# Changing a minibinder against a NUDIX domain protein

The target was a NUDIX domain-containing protein from Alphaproteobacteria.

Target sequence: MMRRFGKVPNLGKKYARRPGVYAILTRGDQILLTYQEEPDFEFQLPGGGIDKGENSIQALHREVLEETGWLISKPRFLGVYKRFVYMPEYKMHAEKICKIYHAVPSLKTSNLLEKGHTAHIMHSHLALRLIRGGDLHFLENHLKKI

Starting binder sequence: MSFLDELYDIFVELYRARRKSKNYEDVRKAAKKALEKLEKNKTDKEKEIIKEIIKGLKKQKDGSLESIVAIIIKASKKVEAYLSKE

Folding the sequences together gives this model.
């Protein structure tokens, strides 16, 4: 059963399903996050949508590389959650399916990142204060096990 | 609550205040006040770290959220280095 985080969907609206992949990237007590300017100017787990022709793992590697410049190893699926949002850039209501992975940042190969993103390594205590919602749920659970 | 946790509470409040589009000077003054209050009853080394953070905030002319994030991250790494020497 997939848990919902955030707003209850409007019964009168149709929501387009939008699968995405996101990574909890840790090495010891340090976590790699992205900071994204538009639209919300917030810290996030690296990740994004799955492109046509990609599987989830291919998308995870691509999104982490694009947003942080890091290669990753040992991706492990942790779970999935859903949330309902309005996406103004597409003028549509979306049911975002957020697949959460853990992986290890292996090698930083690029400083040329996707526009509007910066990458930040920080202590887990700071990351827990910056991340919200379903991402926080999975991050907390992961850190409790280690 | 550890020194690291107390610093991170202040950083998160600074970050949240700036995201709400509060004037940078007001946000910087509030952060400085909180850091000075935190400095009470701290070791000389911890006070030194706090004073360096305050100095960094004063030098930042660009009040963009990205610049504030950079200051927070730089300061957290300095604290982590201090703690690793214990």
């Amino acid at each position: 059963m997939m848990r919902r985080f955030g707003k209850v969907p409007n019964l009168g609206k149709k929501y387009a399903r939008r699968p995405g992949v996101y990574a909890i990237l840790t090495r010891g007590d340090q976590i790699l996050l992205t900071y994204q300017e538009e639209p919300d100017f917030e810290f996030q787990l690296p990740g994004g949508g799955i492109d046509k022709g990609e599987n989830s793992i291919q998308a995870l590697h691509r999104e982490v590389l694009e947003e942080t410049g890091w290669l990753i190893s040992k991706p492990r699926f942790l779970g999935v959650y859903k949330r309902f949002v309005y996406m103004p850039e597409y003028k549509m209501h979306a049911e975002k399916i957020c697949k959460i992975y853990h992986a290890v940042p292996s090698l930083k190969t690029s400083n040329l990142l996707e526009k509007g993103h910066t990458a930040h390594i920080m202590h887990s205590h700071l990351a827990l204060r910056l991340i919200r919602g379903g991402d926080l749920h999975f991050l907390e659970n992961h850190l409790k096990k280690i | 609550m550890s020194f690291l946790d107390e610093l991170y509470d202040i950083f998160v409040e600074l970050y949240r205040a700036r995201r709400k589009s509060k004037n940078y000077e007001d946000v910087r003054k509030a952060a400085k006040k909180a850091l000075e209050k935190l400095e009470k009853n701290k070791t000389d080394k911890e006070k030194e770290i706090i004073k360096e953070i305050i100095k960094g905030l004063k030098k930042q002319k660009d009040g963009s959220l990205e610049s504030i994030v950079a200051i927070i991250i730089k300061a957290s790494k300095k604290v982590e280095a201090y703690l690793s020497k214990e």

All structures and binding outcomes described here were computed, and none was measured in an assay.

## 1. D5V

With D5V introduced, the predicted verdict for binding was impairment. Asp5, on the binder's first helix, had hydrogen-bonded to target His125 and formed a salt bridge with target Arg129. Valine can do neither and only grazed Arg129, while binder Tyr8 also lost its packing against that arginine. The missing polar contacts probably explained the decline, and Asp5 stayed.

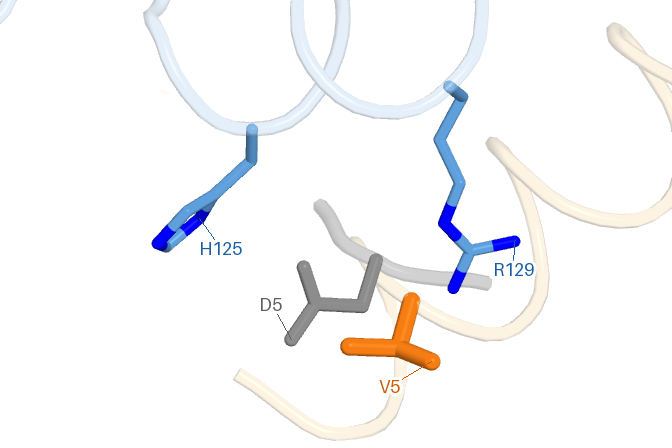
D5V beside target His125 and Arg129, with the old side chain in gray, the new one in orange and target residues in blue. These views use one predicted model apiece and draw its polar contacts as dashes; the text counts only contacts that most of the models share.

## 2. L4M/E66Q

L4M/E66Q came out as a neutral pair of changes for predicted binding. On the first helix, Met4 lay against target His123 and His125, where leucine had just brushed His123. On the fourth, Gln66 replaced a like-charge encounter with target Glu37 by a hydrogen bond, but gave up the glutamate's packing against target Tyr35. Gains and losses may have cancelled, and neither change was kept.

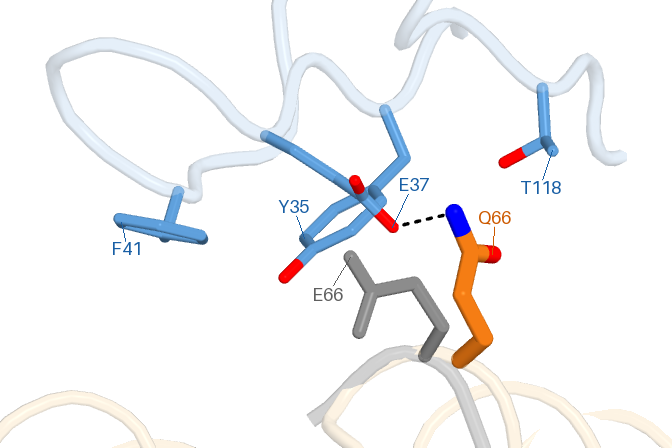
E66Q with target Tyr35, Glu37, Phe41 and Thr118.

## 3. K77E

Against the running best, K77E was predicted to make a poorer binder. Lys77, on the fourth helix, made only glancing contact with target Ile121, as did the glutamate. Elsewhere, binder Asp5 lost its hydrogen bond to target His125. The local contacts did not explain the result, though the charge reversal may have mattered. Lysine was retained.

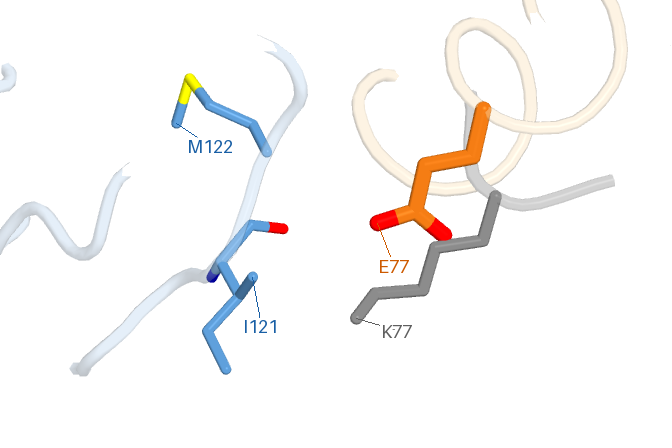
K77E near target Ile121 and Met122.

## 4. E66L

When the binder carried E66L, its predicted affinity rose. Glu66 had rested against target Tyr35 and Glu37, putting two negative charges close together. Leucine removed that pairing and settled against target Thr118, although binder Tyr15 lost a hydrogen bond to the backbone of target Phe43.

Charge relief may not have been the whole explanation, since the variant containing Gln66 had also removed the charge without a net gain. Leucine's nonpolar surface plausibly helped too. This variant became the running best.

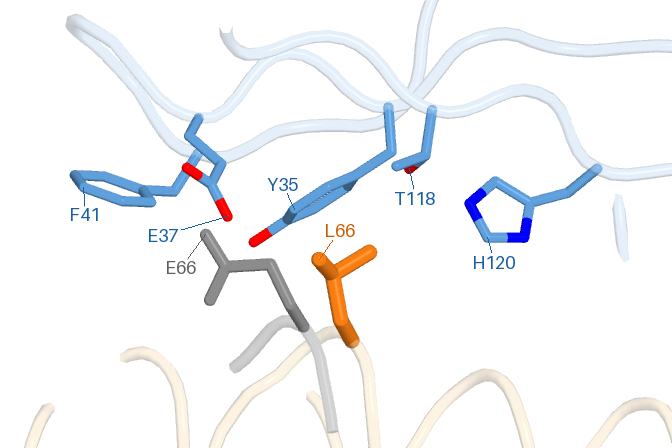
E66L among target Tyr35, Glu37, Phe41, Thr118 and His120.

## 5. K77N

For K77N, the computed verdict was essentially no change in binding. Asparagine skimmed target Ile121, Met122 and His123. Binder Ile73 gained packing with target Phe43, and binder Glu80 a hydrogen bond to target His125, while binder Leu4, Asp5 and Tyr8 lost contacts with target His123 or His125. A neutral side chain thus seemed acceptable where an acidic one had not been, but the change was not adopted.

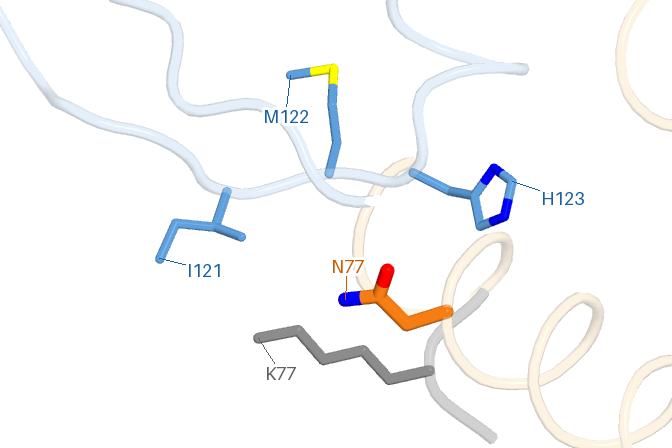
K77N alongside target Ile121, Met122 and His123.

## 6. R19Y

R19Y amounted to a downgrade in modelled binding. Arg19, on the binder's first helix, had hydrogen-bonded to the backbone of target Asp40 and Phe41 and formed a salt bridge with target Glu42. Tyrosine preserved the backbone bonds, leaned on Asp40 and ended a like-charge approach to target Arg132, but the salt bridge was gone. A positive charge apparently suited this acidic stretch better, and Arg19 stayed.

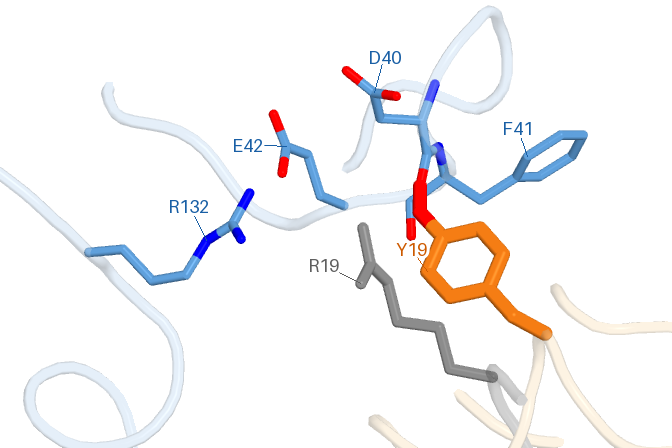
R19Y with target Asp40, Phe41, Glu42 and Arg132.

## 7. V12A

Compared with the running best, V12A was predicted to give a better binder. Both side chains at this first-helix position lay against target Arg129, so the differences were elsewhere. Binder Tyr15 regained its hydrogen bond to the backbone of target Phe43, and binder Lys77 made one to the backbone of target Ile121. Binder Leu4, Asp5 and Glu80 lost contacts with target His123, His125 and Gln30, respectively.

Alanine is smaller than valine and more comfortable in a helix, so it may have let the binder seat more favorably. The new running best carried Ala12 and Leu66.

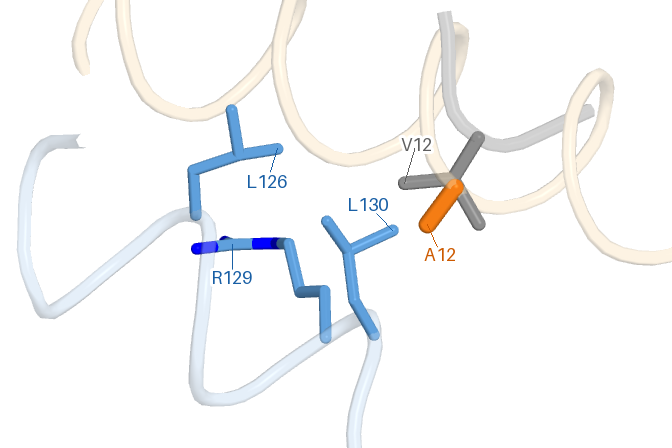
V12A facing target Leu126, Arg129 and Leu130.

## 8. K77E

With K77E on this updated binder, affinity was expected to fall. Lys77 now had a hydrogen bond to lose, the one to the backbone of target Ile121. Glutamate cannot donate to a backbone carbonyl, and it made only marginal contact. Since glutamate had also hurt before that bond appeared, whereas asparagine had not, negative charge itself seemed unwelcome here. Lysine again stayed.

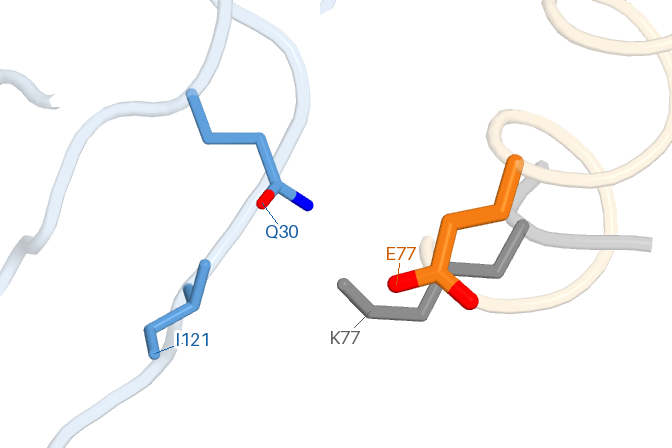
K77E with target Gln30 and Ile121.

## 9. L66R/E80V

Introducing L66R/E80V brought a verdict of severe impairment in predicted binding. Arg66 exchanged leucine's packing against target Tyr35 and Thr118 for a salt bridge with target Glu37. Farther along the fourth helix, Val80 lay against target His123 as glutamate had, and binder Lys77 lost its bond to the backbone of target Ile121. The new salt bridge did not rescue the pair, but the loss could not be assigned to either change. Both were dropped.

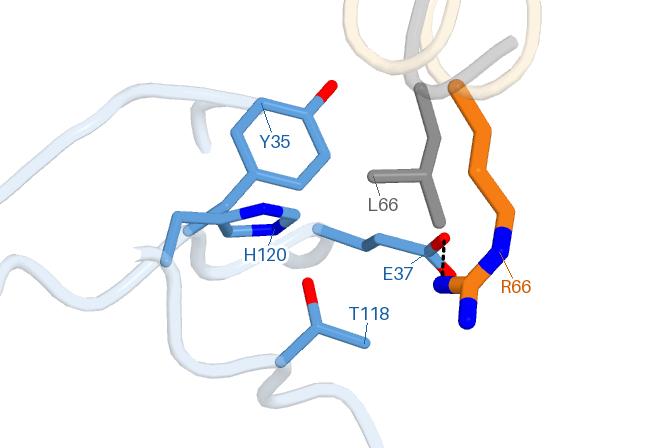
L66R with target Tyr35, Glu37, Thr118 and His120.

## 10. E80K

E80K was best regarded as a neutral change for predicted binding. Lysine left the glutamate's contact with target His123 to form a salt bridge with target Asp29 and a hydrogen bond to target Gln30. Binder Asp5, Tyr8 and Leu66 gained contacts with target histidines, while binder Ile73 lost target His120 and binder Lys77 lost its backbone bond. Position 80 appeared to accept a flexible side chain of either charge. Glu80 was retained.

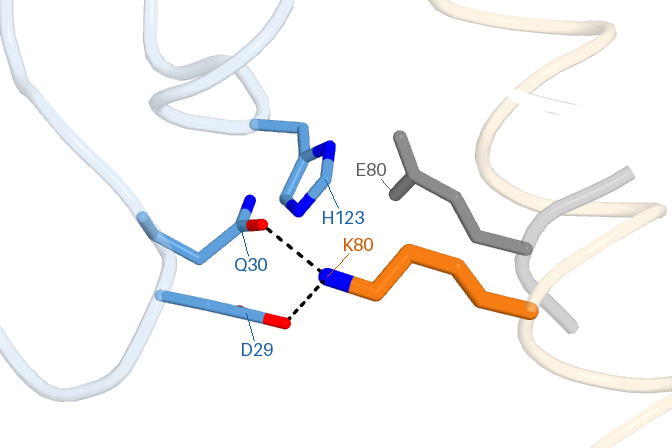
E80K near target Asp29, Gln30 and His123.

## 11. L66I/E80H

Set against the running best, L66I/E80H was predicted to leave a much poorer binder. Ile66 kept contact with target Tyr35 but lost target Thr118. His80 still lay against target His123, and binder Lys77 again lost its bond to target Ile121. That bond had also disappeared with E80K at no net cost, so these modest differences did not explain so large a fall. Neither change was tested alone, and neither was kept.

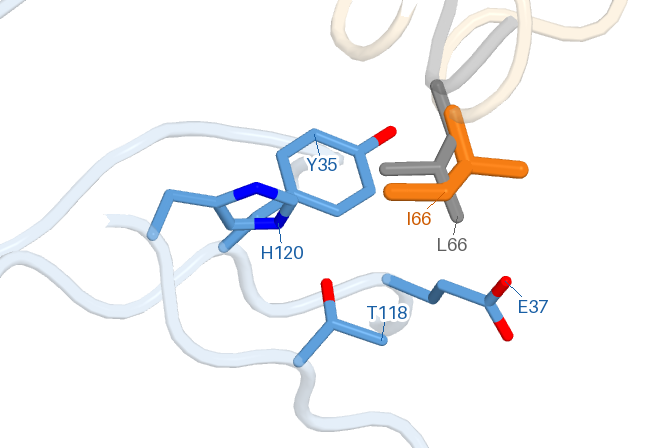
L66I with target Tyr35, Glu37, Thr118 and His120.

## 12. D9E

When the binder carried D9E, its computed affinity fell sharply. Asp9, on the first helix, had formed a salt bridge with target Arg129. Glutamate kept the bridge and added contact with target Leu126, but the binder adopted a different pose. Perhaps the extra methylene group could not be accommodated in the original arrangement, making length as important as charge. Asp9 stayed.

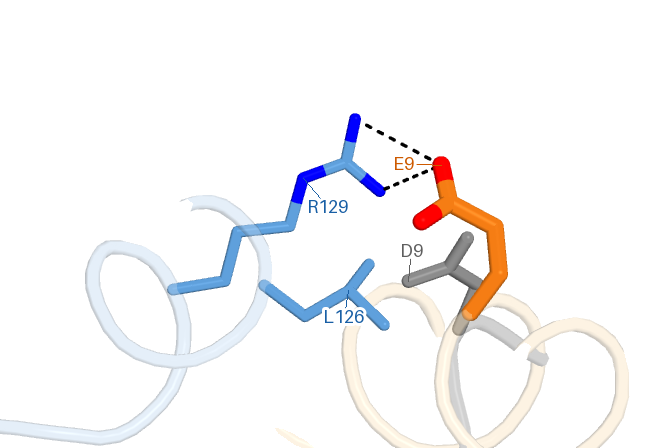
D9E with target Leu126 and Arg129, the old binder laid onto the new pose.

## 13. D9E/R19F

For D9E/R19F, the predicted verdict was impairment. Glu9 again contacted target Leu126 and Arg129. Phe19 lay against target Arg132, giving up arginine's salt bridge to target Glu42 and its bonds to the backbone of target Asp40 and Phe41.

The pose shifted: binder Asp5 traded its salt bridge with target Arg129 for a bond to the backbone of target His123, and binder Tyr8 moved from target His123 and His125 to His120. The decline was milder than with D9E alone, so Phe19 did not evidently add to the harm in this altered pose. The pair was discarded.

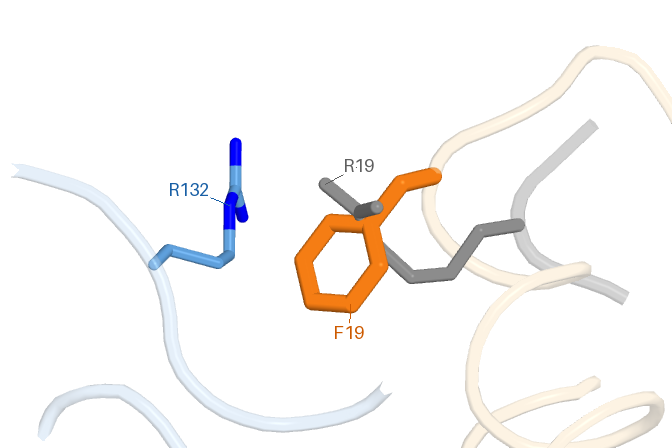
R19F beside target Arg132, the old binder laid onto the new pose.

## 14. F11W

F11W proved a large downgrade in modelled binding. Phe11, on the first helix, had scarcely reached target Leu126, whereas tryptophan pressed against target Tyr35, Phe43 and Leu130. Meanwhile binder Leu65 lost target Tyr35, and binder Lys77 lost its bond to target Ile121. The bulky indole may have disturbed the seating of the fourth helix, outweighing its own new contacts. Phe11 was retained.

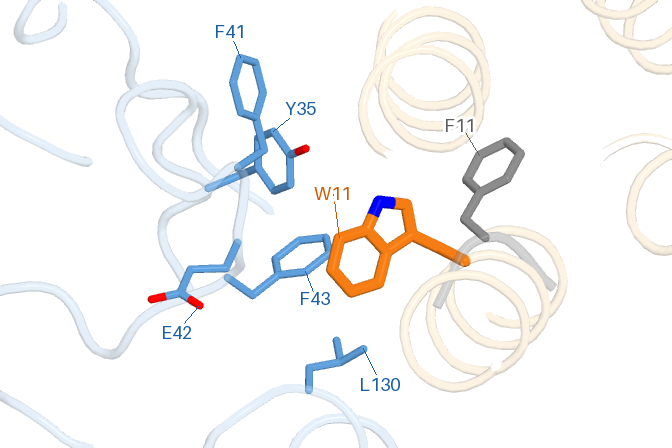
F11W among target Tyr35, Phe41, Glu42, Phe43 and Leu130.

## 15. Y8D

Relative to the running best, Y8D was predicted to make a far poorer binder. Binder Tyr8 had rested against target His123, His125, Leu126 and Arg129. With aspartate, the complex could not be modelled reliably, so there were no new contacts to interpret. A short, charged side chain presumably could not replace the broad aromatic surface, and Tyr8 stayed.

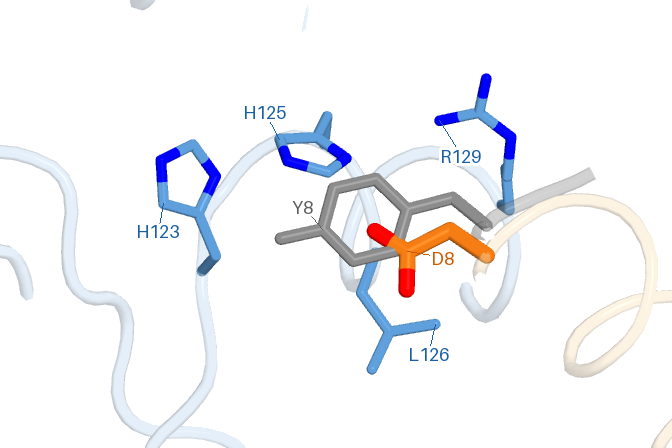
Y8D with target His123, His125, Leu126 and Arg129.

## 16. R16K

With R16K in the binder, predicted affinity held about steady. Arginine and lysine at this first-helix position both only brushed target Arg129, and binder Ile73 lost its packing with target His120. Exchanging one weakly engaged positive side chain for another apparently mattered little, and the change was not carried forward.

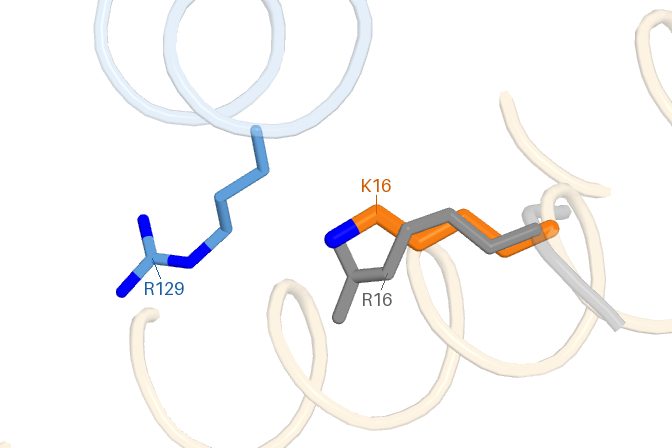
R16K near target Arg129.

## 17. R16F/L66R

Once R16F/L66R was introduced, the predicted verdict was improvement. Phe16 lay against target Leu130 and Arg132, where arginine had merely grazed target Arg129. Arg66 again exchanged packing with target Tyr35 and Thr118 for a salt bridge with target Glu37.

Binder Asp5 recovered its hydrogen bond to target His125, and binder Tyr15 gained packing and a hydrogen bond with target Tyr35 while losing its bond to the backbone of target Phe43. Binder Arg19 lost both its salt bridge with target Glu42 and its like-charge approach to target Arg132.

An aromatic ring plausibly suited the leucine and arginine opposite it better than another positive charge. Still, neither change was isolated, and Arg66 had fared badly alongside Val80, so the credit belonged to the pair. Both were kept.

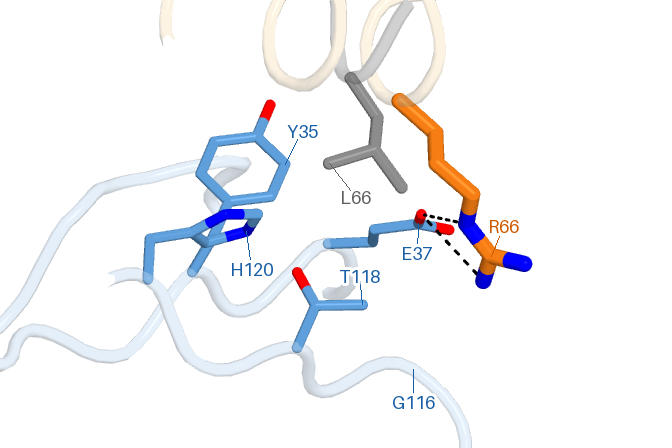
L66R with target Tyr35, Glu37, Gly116, Thr118 and His120.

## The final design and what the target favored

The last variant was the best overall. It differed from the start by V12A/R16F/E66R and was predicted to bind far better, with a confidently modelled interface.

Final binder sequence: MSFLDELYDIFAELYFARRKSKNYEDVRKAAKKALEKLEKNKTDKEKEIIKEIIKGLKKQKDGSLRSIVAIIIKASKKVEAYLSKE

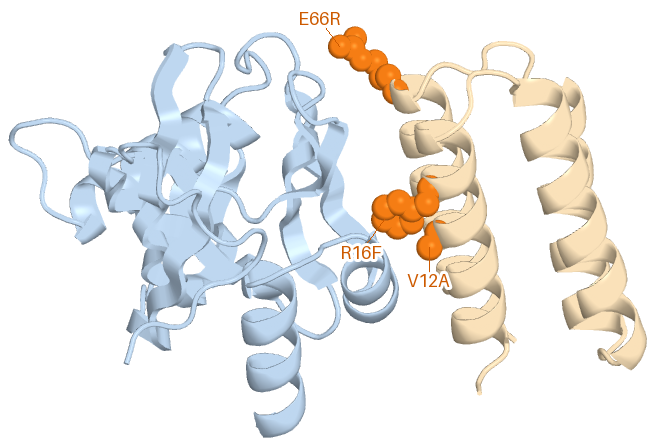
The whole final complex, with the target in pale blue, the binder in pale orange and the side chains that differ from the start as orange spheres.

On the binder's first helix, the predictions favored aromatic Tyr8 against the target surface from His123 to Arg129, flanked by short acidic Asp5 and Asp9 engaging target Arg129. They preferred small alanine to valine at position 12, and arginine to tyrosine at 19, beside the backbone of target Asp40 and Phe41. Binder Tyr15, never varied, engaged target Tyr35, Phe41 and Phe43.

On the fourth helix, binder Leu65, Val69, Ile72 and Ile73, also never varied, supplied nonpolar contact with target Tyr35, Phe41, Phe43, His120, Met122 and Leu126. Near target Glu37, the predictions favored leucine over glutamate at binder position 66, and better still arginine there combined with phenylalanine at 16. Position 77 accepted lysine or asparagine, and position 80 glutamate or lysine.

The predictions argued against valine at binder position 5, aspartate at 8, a longer acid at 9, tryptophan at 11 and glutamate at 77, as well as the pairs Arg66/Val80 and Ile66/His80. Added contacts were not enough in themselves: the models favored side chains of suitable size and charge that preserved the seating of both helices.